# Substitutions in a nanobody against a YcxB-like domain

The target is the YcxB-like C-terminal domain-containing protein from a Clostridiales bacterium.

Target sequence: MFTQQNSVTETKCAGLVRLFEDAERFYLFISPQTAHILPKRDFKAGSIDDFQTFVANVTGMRFEKS

Starting nanobody, numbered sequentially rather than by an antibody scheme: QVKLEESGGGSVQTGGSLRLTCAASGRSSSDYSIGWFRQAPGKEREFVSGIILSLGLKGYADSVKGRFTISRDNAKNTVDLQMNSLKPEDTAIYYCAAFDLSSDDESLSALFYWGQGTQVTVSS

In silico complex, binder last:
């Protein structure tokens, strides 16, 4: 179903090729097969929005939802 | 364990400048990512500026672009926010926050750490 790899523009973030989230976790992909996995429950209450805003403003990338 | 300490807050008149410093301790790596957020009375916390040190990427909220500059001081191992052309609407408590993409899984119980905040007051 899905698309190919991210565009060349997104690799300008020096190894962040895709940002993805589901109900419980953030996934910060450093390659098509390898990601840092950040459980949302480990975030301080109220800081998830701040984290997403930080990432968006610094990287120009947004988390894709499933 | 990472600890954050903000400094450099204070009072200044419109058009003035202040330099905030965020010192992170507890790790010796240059892999920290540092963000500055602020919260004015009765308002929600908002992003101001951030840096991802390992990538050399910097970002700014539209309201501060051209006036604020974020930078790293390698000698002091700090991240600074130079705030120029300050306006009364910049009045807020400024917080630094950190996260570290290179952290081991066993230490990821708190992925976005906050400092205690420093007050910035800009009078007209």

Every structure and binding outcome here is computed, and none is measured in an experiment.

## Candidate 1: Gly50→Asp + Ile52→Thr + Leu101→Asp

With these three substitutions in place, predicted binding falls sharply. In the starting nanobody, Gly50 and Ile52 of CDR2 face the target's helical Phe54 and Val58, the glycine grazing them and the isoleucine packing against them. Leu101 of CDR3 rests on the target's strand residues Leu28 and His36 and hydrogen bonds to the His36 backbone or side chain through a main-chain interaction.

The candidate has no reliable bound pose. Placing charged and polar groups against largely nonpolar surfaces is probably costly, although no single substitution can be blamed. The starting design remains the parent sequence, the best so far and the basis for the next candidate.

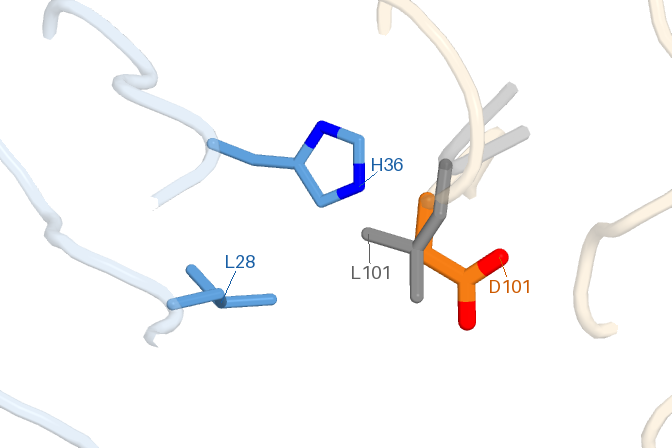
Leu101→Asp is laid onto the earlier design's pose beside target Leu28 and His36, with the old side chain gray, the new one orange and target residues blue. Only one of the repeated predictions is pictured each time, with dashes for its possible hydrogen bonds; a bond that most other predictions lack is treated as absent in the text.

## Candidate 2: Gly59→Ser

Predicted binding goes down with Gly59→Ser. This CDR2 glycine lightly touches the target's Asn57 and Val58, and the serine variant cannot be placed on the target with confidence. Glycine fits tight spaces and adopts backbone angles that other residues find difficult, so either property could matter here. The parent sequence is kept.

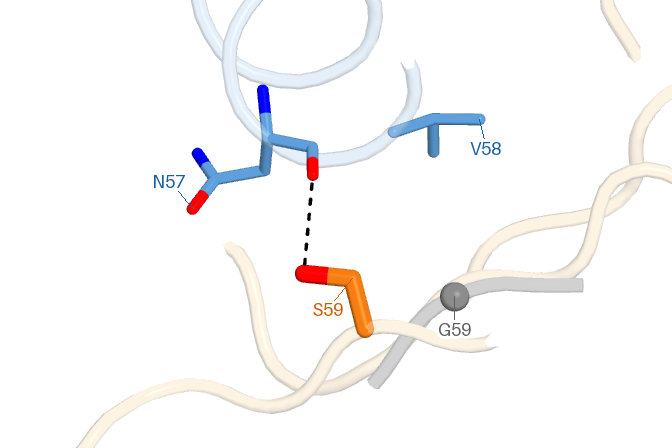
Gly59→Ser is shown with target Asn57 and Val58.

## Candidate 3: Leu108→Ile

For Leu108→Ile, modelled binding is essentially unchanged from the parent sequence. The CDR3 leucine only brushes the target's Ile37, and isoleucine makes no lasting contact. So marginal a contact appears to contribute little, and the substitution is not carried forward.

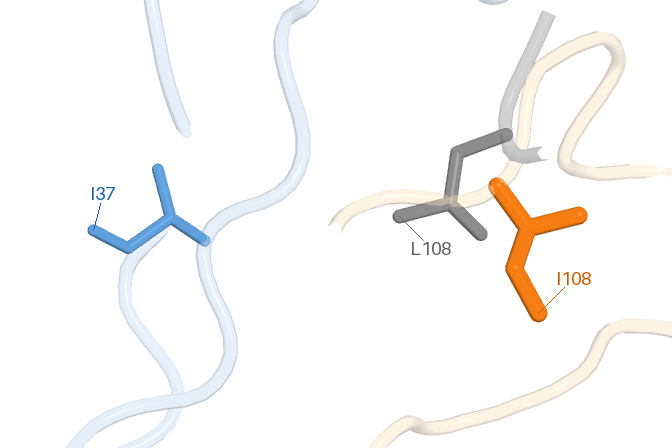
Leu108→Ile is shown with target Ile37.

## Candidate 4: Gly35→Leu

After Gly35→Leu, the binder is expected to lose affinity relative to the parent sequence. Gly35 in CDR1 just reaches the target's Phe54, and with leucine there is no dependable pose. A hydrophobic side chain might seem a natural partner for an aromatic ring, but it needs room, and the ring may already occupy that space. Gly35 stays.

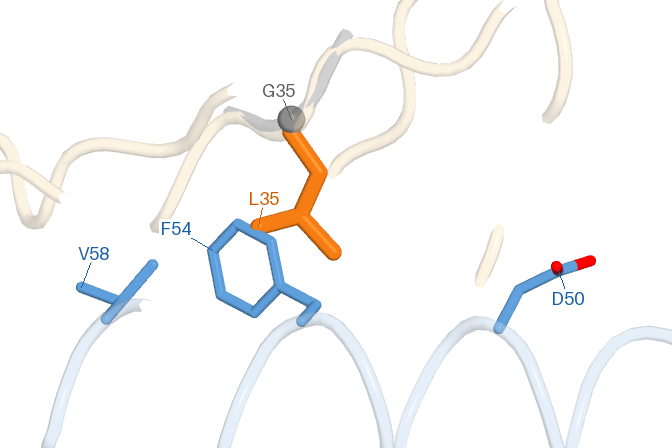
Gly35→Leu is laid onto the earlier design's pose near target Asp50, Phe54 and Val58.

## Candidate 5: Gly50→Trp

Gly50→Trp is a large regression in predicted binding. The nanobody's Gly50 skims the target's Phe54 and Val58, whereas the tryptophan variant finds no convincing bound arrangement. The likely reason is that glycine leaves space for the target helix and a bulky indole takes it away. The aspartate in candidate 1 could have crowded the same spot. The parent sequence stands.

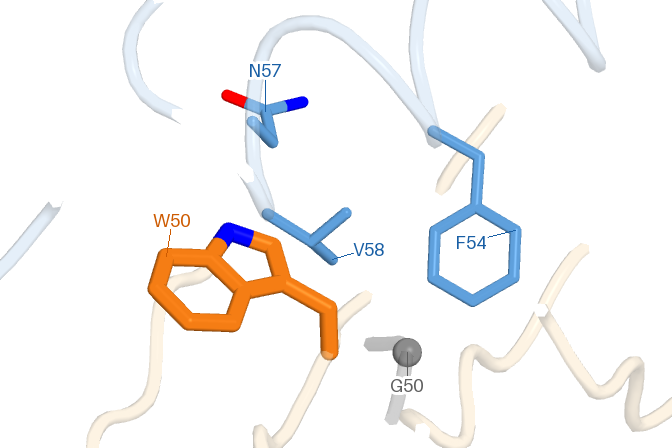
Gly50→Trp is shown with target Phe54, Asn57 and Val58.

## Candidate 6: Gly59→Thr

With Gly59→Thr in place, predicted binding falls. The glycine's light contact with target Asn57 and Val58 again gives way to an uncertain pose. Threonine and serine both add a side chain and restrict the backbone, which fits the idea that this position needs glycine's small size or flexibility. The substitution is dropped.

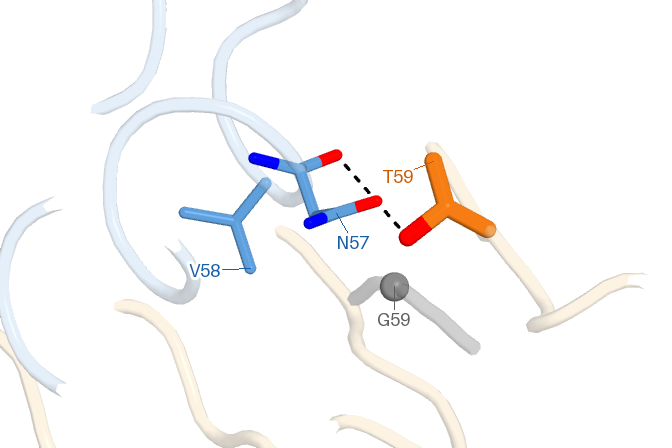
Gly59→Thr is shown with target Asn57 and Val58.

## Candidate 7: Phe99→Val + Ser103→Gly + Ser109→Gly

Modelled binding goes up with these three CDR3 substitutions. Val99 packs against the target's Phe51 and Phe54, as the larger phenylalanine did. Ser103 had no stable contact, while Gly103 grazes target Ile37 and Leu38. Ser109 brushed target Asp42, and Gly109 brushes both Asp42 and Lys44.

Neighboring nanobody residues also adjust. Leu101 now packs on target Phe51, and the backbone hydrogen bond to target His36 passes from Leu101 to Ser102. A smaller side chain at 99 and two flexible glycines may let the loop settle more closely, but the gain belongs to the set as a whole. This candidate becomes the parent sequence.

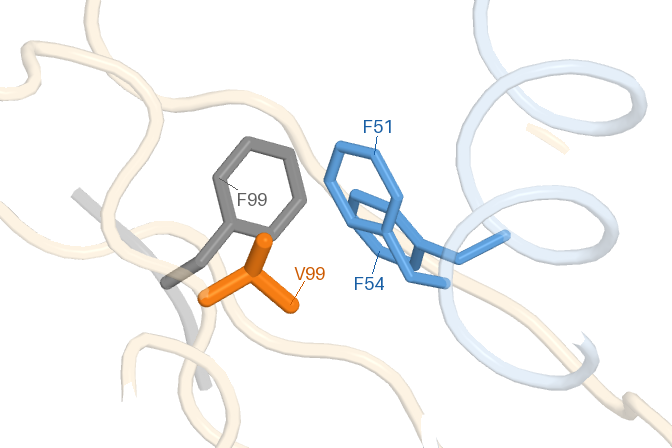
Phe99→Val is shown with target Phe51 and Phe54.

## Candidate 8: Leu55→Gln + Val99→Ile + Phe112→Val

For this combination, predicted binding deteriorates greatly. In the parent sequence, Leu55 of CDR2 lies against the target's loop residue Leu16, and Val99 meets target Phe51 and Phe54. Phe112 of CDR3 covers target Phe43, Ser47, Asp50 and Phe51.

No trustworthy pose remains. Glutamine makes a nonpolar contact polar, isoleucine adds bulk at 99, and valine shortens the reach of 112. Any of these could contribute, and all three are discarded.

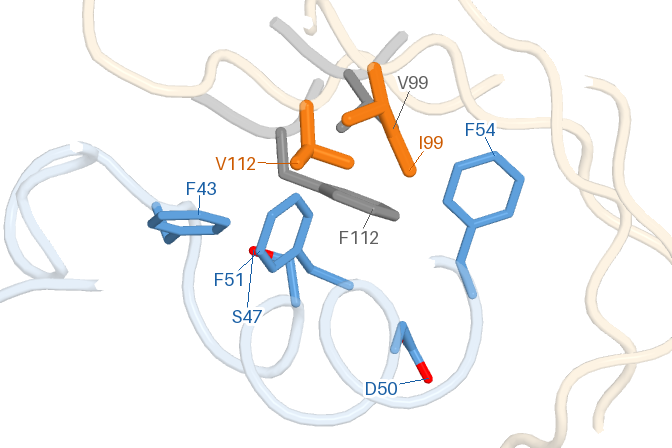
Phe112→Val and Val99→Ile are shown with target Phe43, Ser47, Asp50, Phe51 and Phe54.

## Candidate 9: Gly59→Ser

After Gly59→Ser on the current parent sequence, the binder shows a large loss in predicted affinity. Gly59 still sits lightly against target Asn57 and Val58, and serine again leaves the pose unresolved. The revised CDR3 does not appear to make this CDR2 position more tolerant, so glycine is retained.

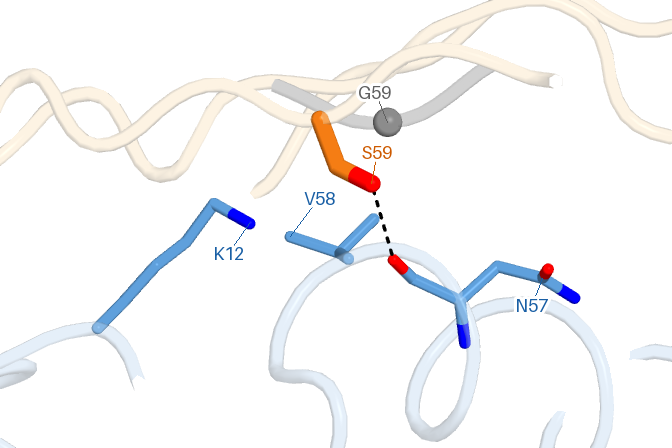
Gly59→Ser is shown with target Lys12, Asn57 and Val58.

## Candidate 10: Phe112→Leu

Phe112→Leu is an improvement in computed binding. Leucine keeps the packing on target Phe43, Asp50 and Phe51 and gives up the contact with Ser47. Elsewhere, the nanobody's Ser102 now packs against target His36 in place of its backbone hydrogen bond.

The contacts alone do not explain the gain. Leucine may fit beside the target's aromatic rings more comfortably than a rigid phenyl group does, while reaching farther than the valine in candidate 8. This is the new parent sequence.

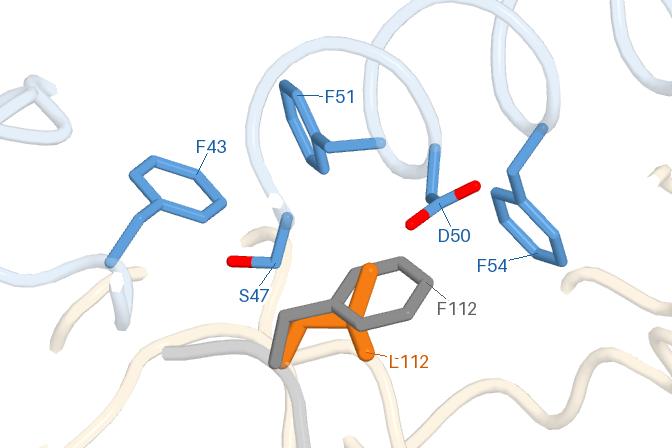
Phe112→Leu is shown with target Phe43, Ser47, Asp50, Phe51 and Phe54.

## Candidate 11: Ser33→Asn + Gly59→Ser + Gly109→Ser

With these substitutions in place, predicted binding falls steeply. In the parent sequence, Ser33 of CDR1 packs on target Phe54, Gly59 grazes target Asn57 and Val58, and Gly109 grazes target Asp42. The candidate yields no credible pose. Asparagine may crowd Phe54, but Gly59→Ser has already been unfavorable alone, so the result says little about the other two positions. None of the three is kept.

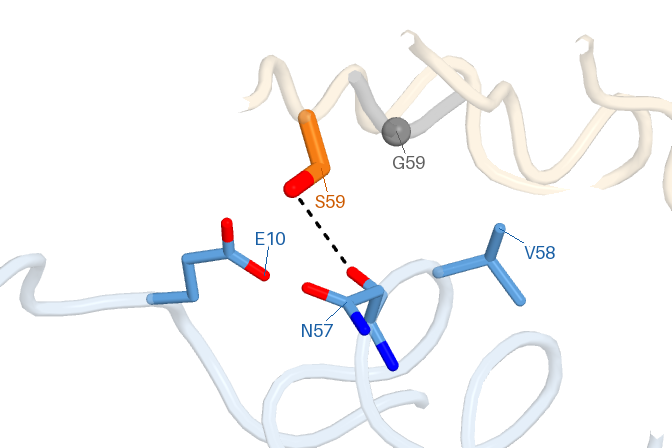
Gly59→Ser is shown with target Glu10, Asn57 and Val58.

## Candidate 12: Gly59→Ser

Modelled binding goes down heavily with Gly59→Ser alone on the Leu112 parent sequence. As before, a slight contact with target Asn57 and Val58 is replaced by an unreliable pose. Serine at 59 is therefore enough to produce a loss of the kind seen in candidate 11, and a residue that hardly touches the target can still matter greatly. The parent sequence is unchanged.

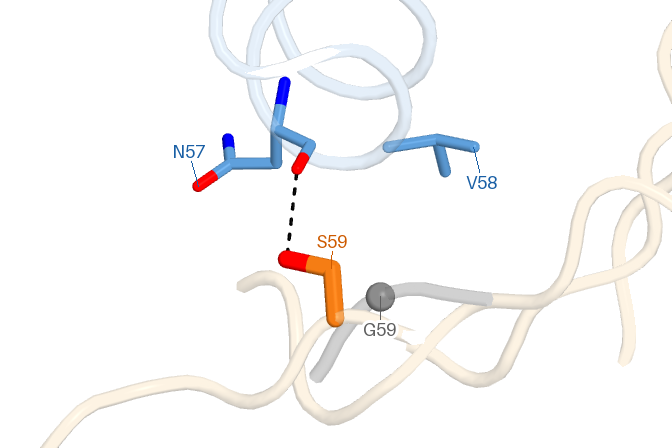
Gly59→Ser is shown with target Asn57 and Val58.

## Candidate 13: Gly35→Ile + Gly59→Val + Leu101→Ser

For these three substitutions, expected binding deteriorates severely. The parent's Gly35 lies close to target Phe54, its Gly59 close to target Asn57 and Val58, and its Leu101 packs on target Leu28 and Phe51. The variant has no well-defined pose.

Branched side chains replace two glycines that have already resisted substitution, and serine removes most of a hydrophobic contact. Each is a plausible cause, and the candidate is set aside.

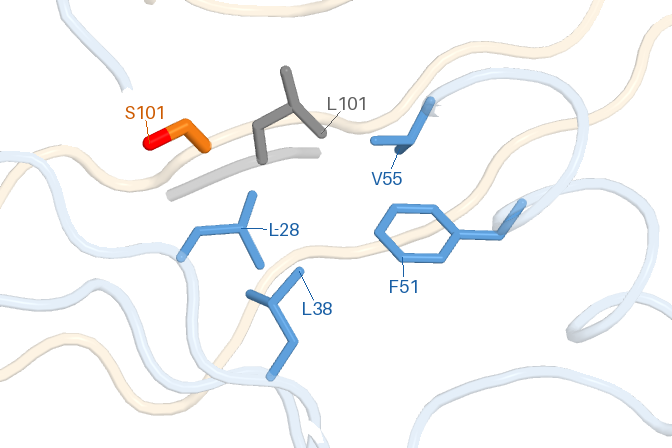
Leu101→Ser is laid onto the earlier design's pose among target Leu28, Leu38, Phe51 and Val55.

## Candidate 14: Tyr113→Glu

After Tyr113→Glu, the binder is predicted to gain affinity over the parent sequence. The CDR3 tyrosine has no persistent contact with the target, whereas glutamate forms a salt bridge with Lys44 in a target loop. The new charge pair is the likely source of the gain, since it adds an interaction without sacrificing an existing one. This candidate becomes the parent sequence.

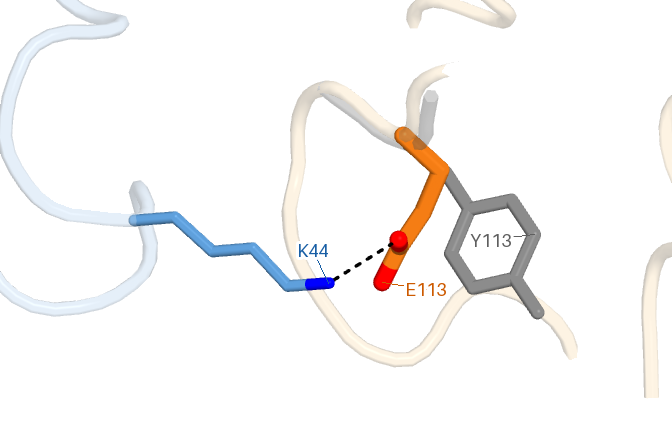
Tyr113→Glu is shown with target Lys44.

## Candidate 15: Ile34→Trp + Leu101→Phe + Ser102→Met

This set is a regression in predicted binding. At position 34 of CDR1, tryptophan only grazes target Phe54, as isoleucine did. Phe101 keeps the contact with target Leu28 and reaches Leu16 and Val55, but loses Phe51. Met102 packs on target His36, as serine did, and adds a backbone hydrogen bond to it.

New contacts do not guarantee a better fit. Losing the Phe51 contact or accommodating three larger side chains may outweigh them, though the effects cannot be separated. The parent sequence is kept.

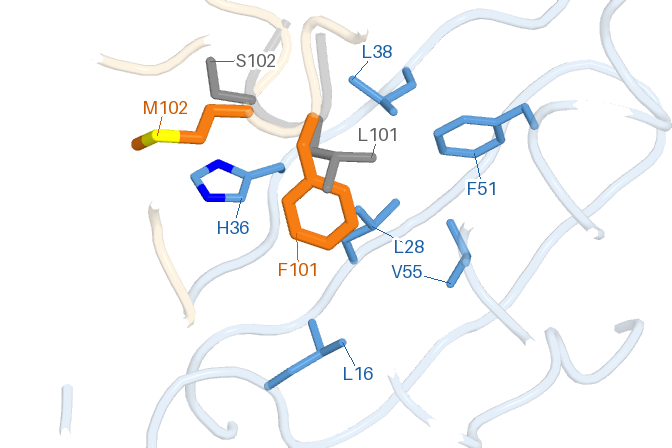
Leu101→Phe and Ser102→Met are shown with target Leu16, Leu28, His36, Leu38, Phe51 and Val55.

## Candidate 16: Gly109→Ser

With Gly109→Ser in place, predicted binding stays about level. Neither residue holds a steady contact with the target in this background. Restoring the original serine makes so little difference that position 109 seems unlikely to have driven the gain in candidate 7. The parent sequence keeps Gly109.

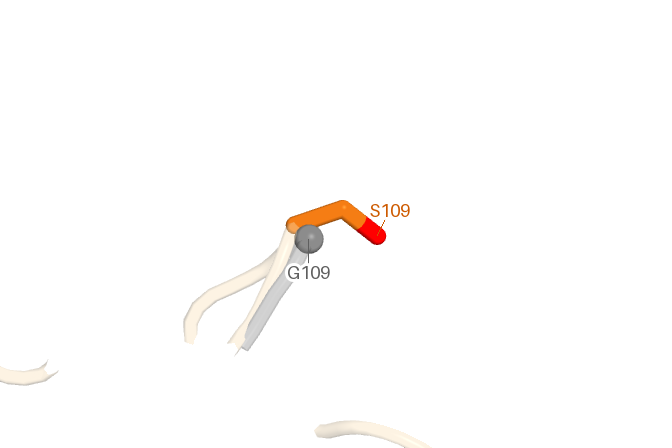
Gly109→Ser is shown with no target residue close enough to be drawn.

## The resulting design

The best design is candidate 14, which carries Phe99→Val + Ser103→Gly + Ser109→Gly + Phe112→Leu + Tyr113→Glu, all in CDR3. It is predicted to bind far better than the starting nanobody, and its interface is modelled with confidence.

Final sequence: QVKLEESGGGSVQTGGSLRLTCAASGRSSSDYSIGWFRQAPGKEREFVSGIILSLGLKGYADSVKGRFTISRDNAKNTVDLQMNSLKPEDTAIYYCAAVDLSGDDESLGALLEWGQGTQVTVSS

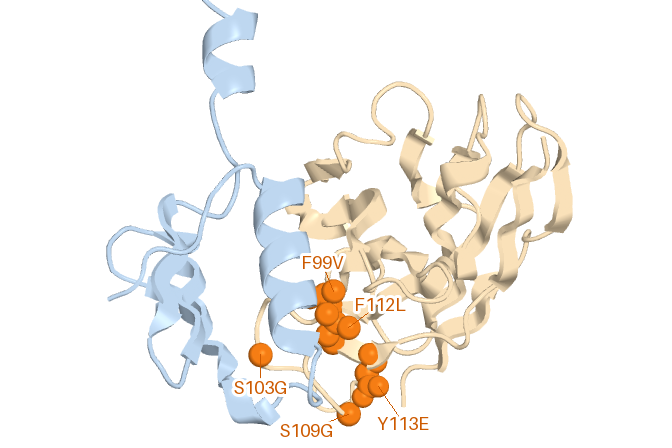
The final complex is shown with the target pale blue, the binder pale orange and the side chains that differ from the start as orange spheres.

## What this target wants from a binder

The predictions favor close, mostly hydrophobic packing on the target helix that carries Phe51, Phe54 and Val58. The nanobody supplies it through Ser33, framework Phe47, Ile52 and Val99, with Leu55 on target Gly15 and Leu16 and Leu57 on target Thr59. In CDR3, medium-sized aliphatic side chains are favored: Leu101 meets target Leu28 and Phe51, Leu111 meets Leu38, Asp42 and Phe43, and Leu112 meets Phe43, Asp50 and Phe51.

The modelled polar contacts call for complementary partners. The nanobody's Glu113 pairs with target Lys44, and its framework Arg45 pairs with target Asp50, which Phe37 and Trp114 also pack against. Leu111 adds a main-chain hydrogen bond to target Asp42.

The predictions favor keeping glycine at nanobody positions 35, 50 and 59, where every replacement tried comes with a loss. They also argue against polar residues at 52, 55 and 101, though that evidence comes only from combined substitutions. Positions 108 and 109 appear to tolerate conservative changes with little predicted effect.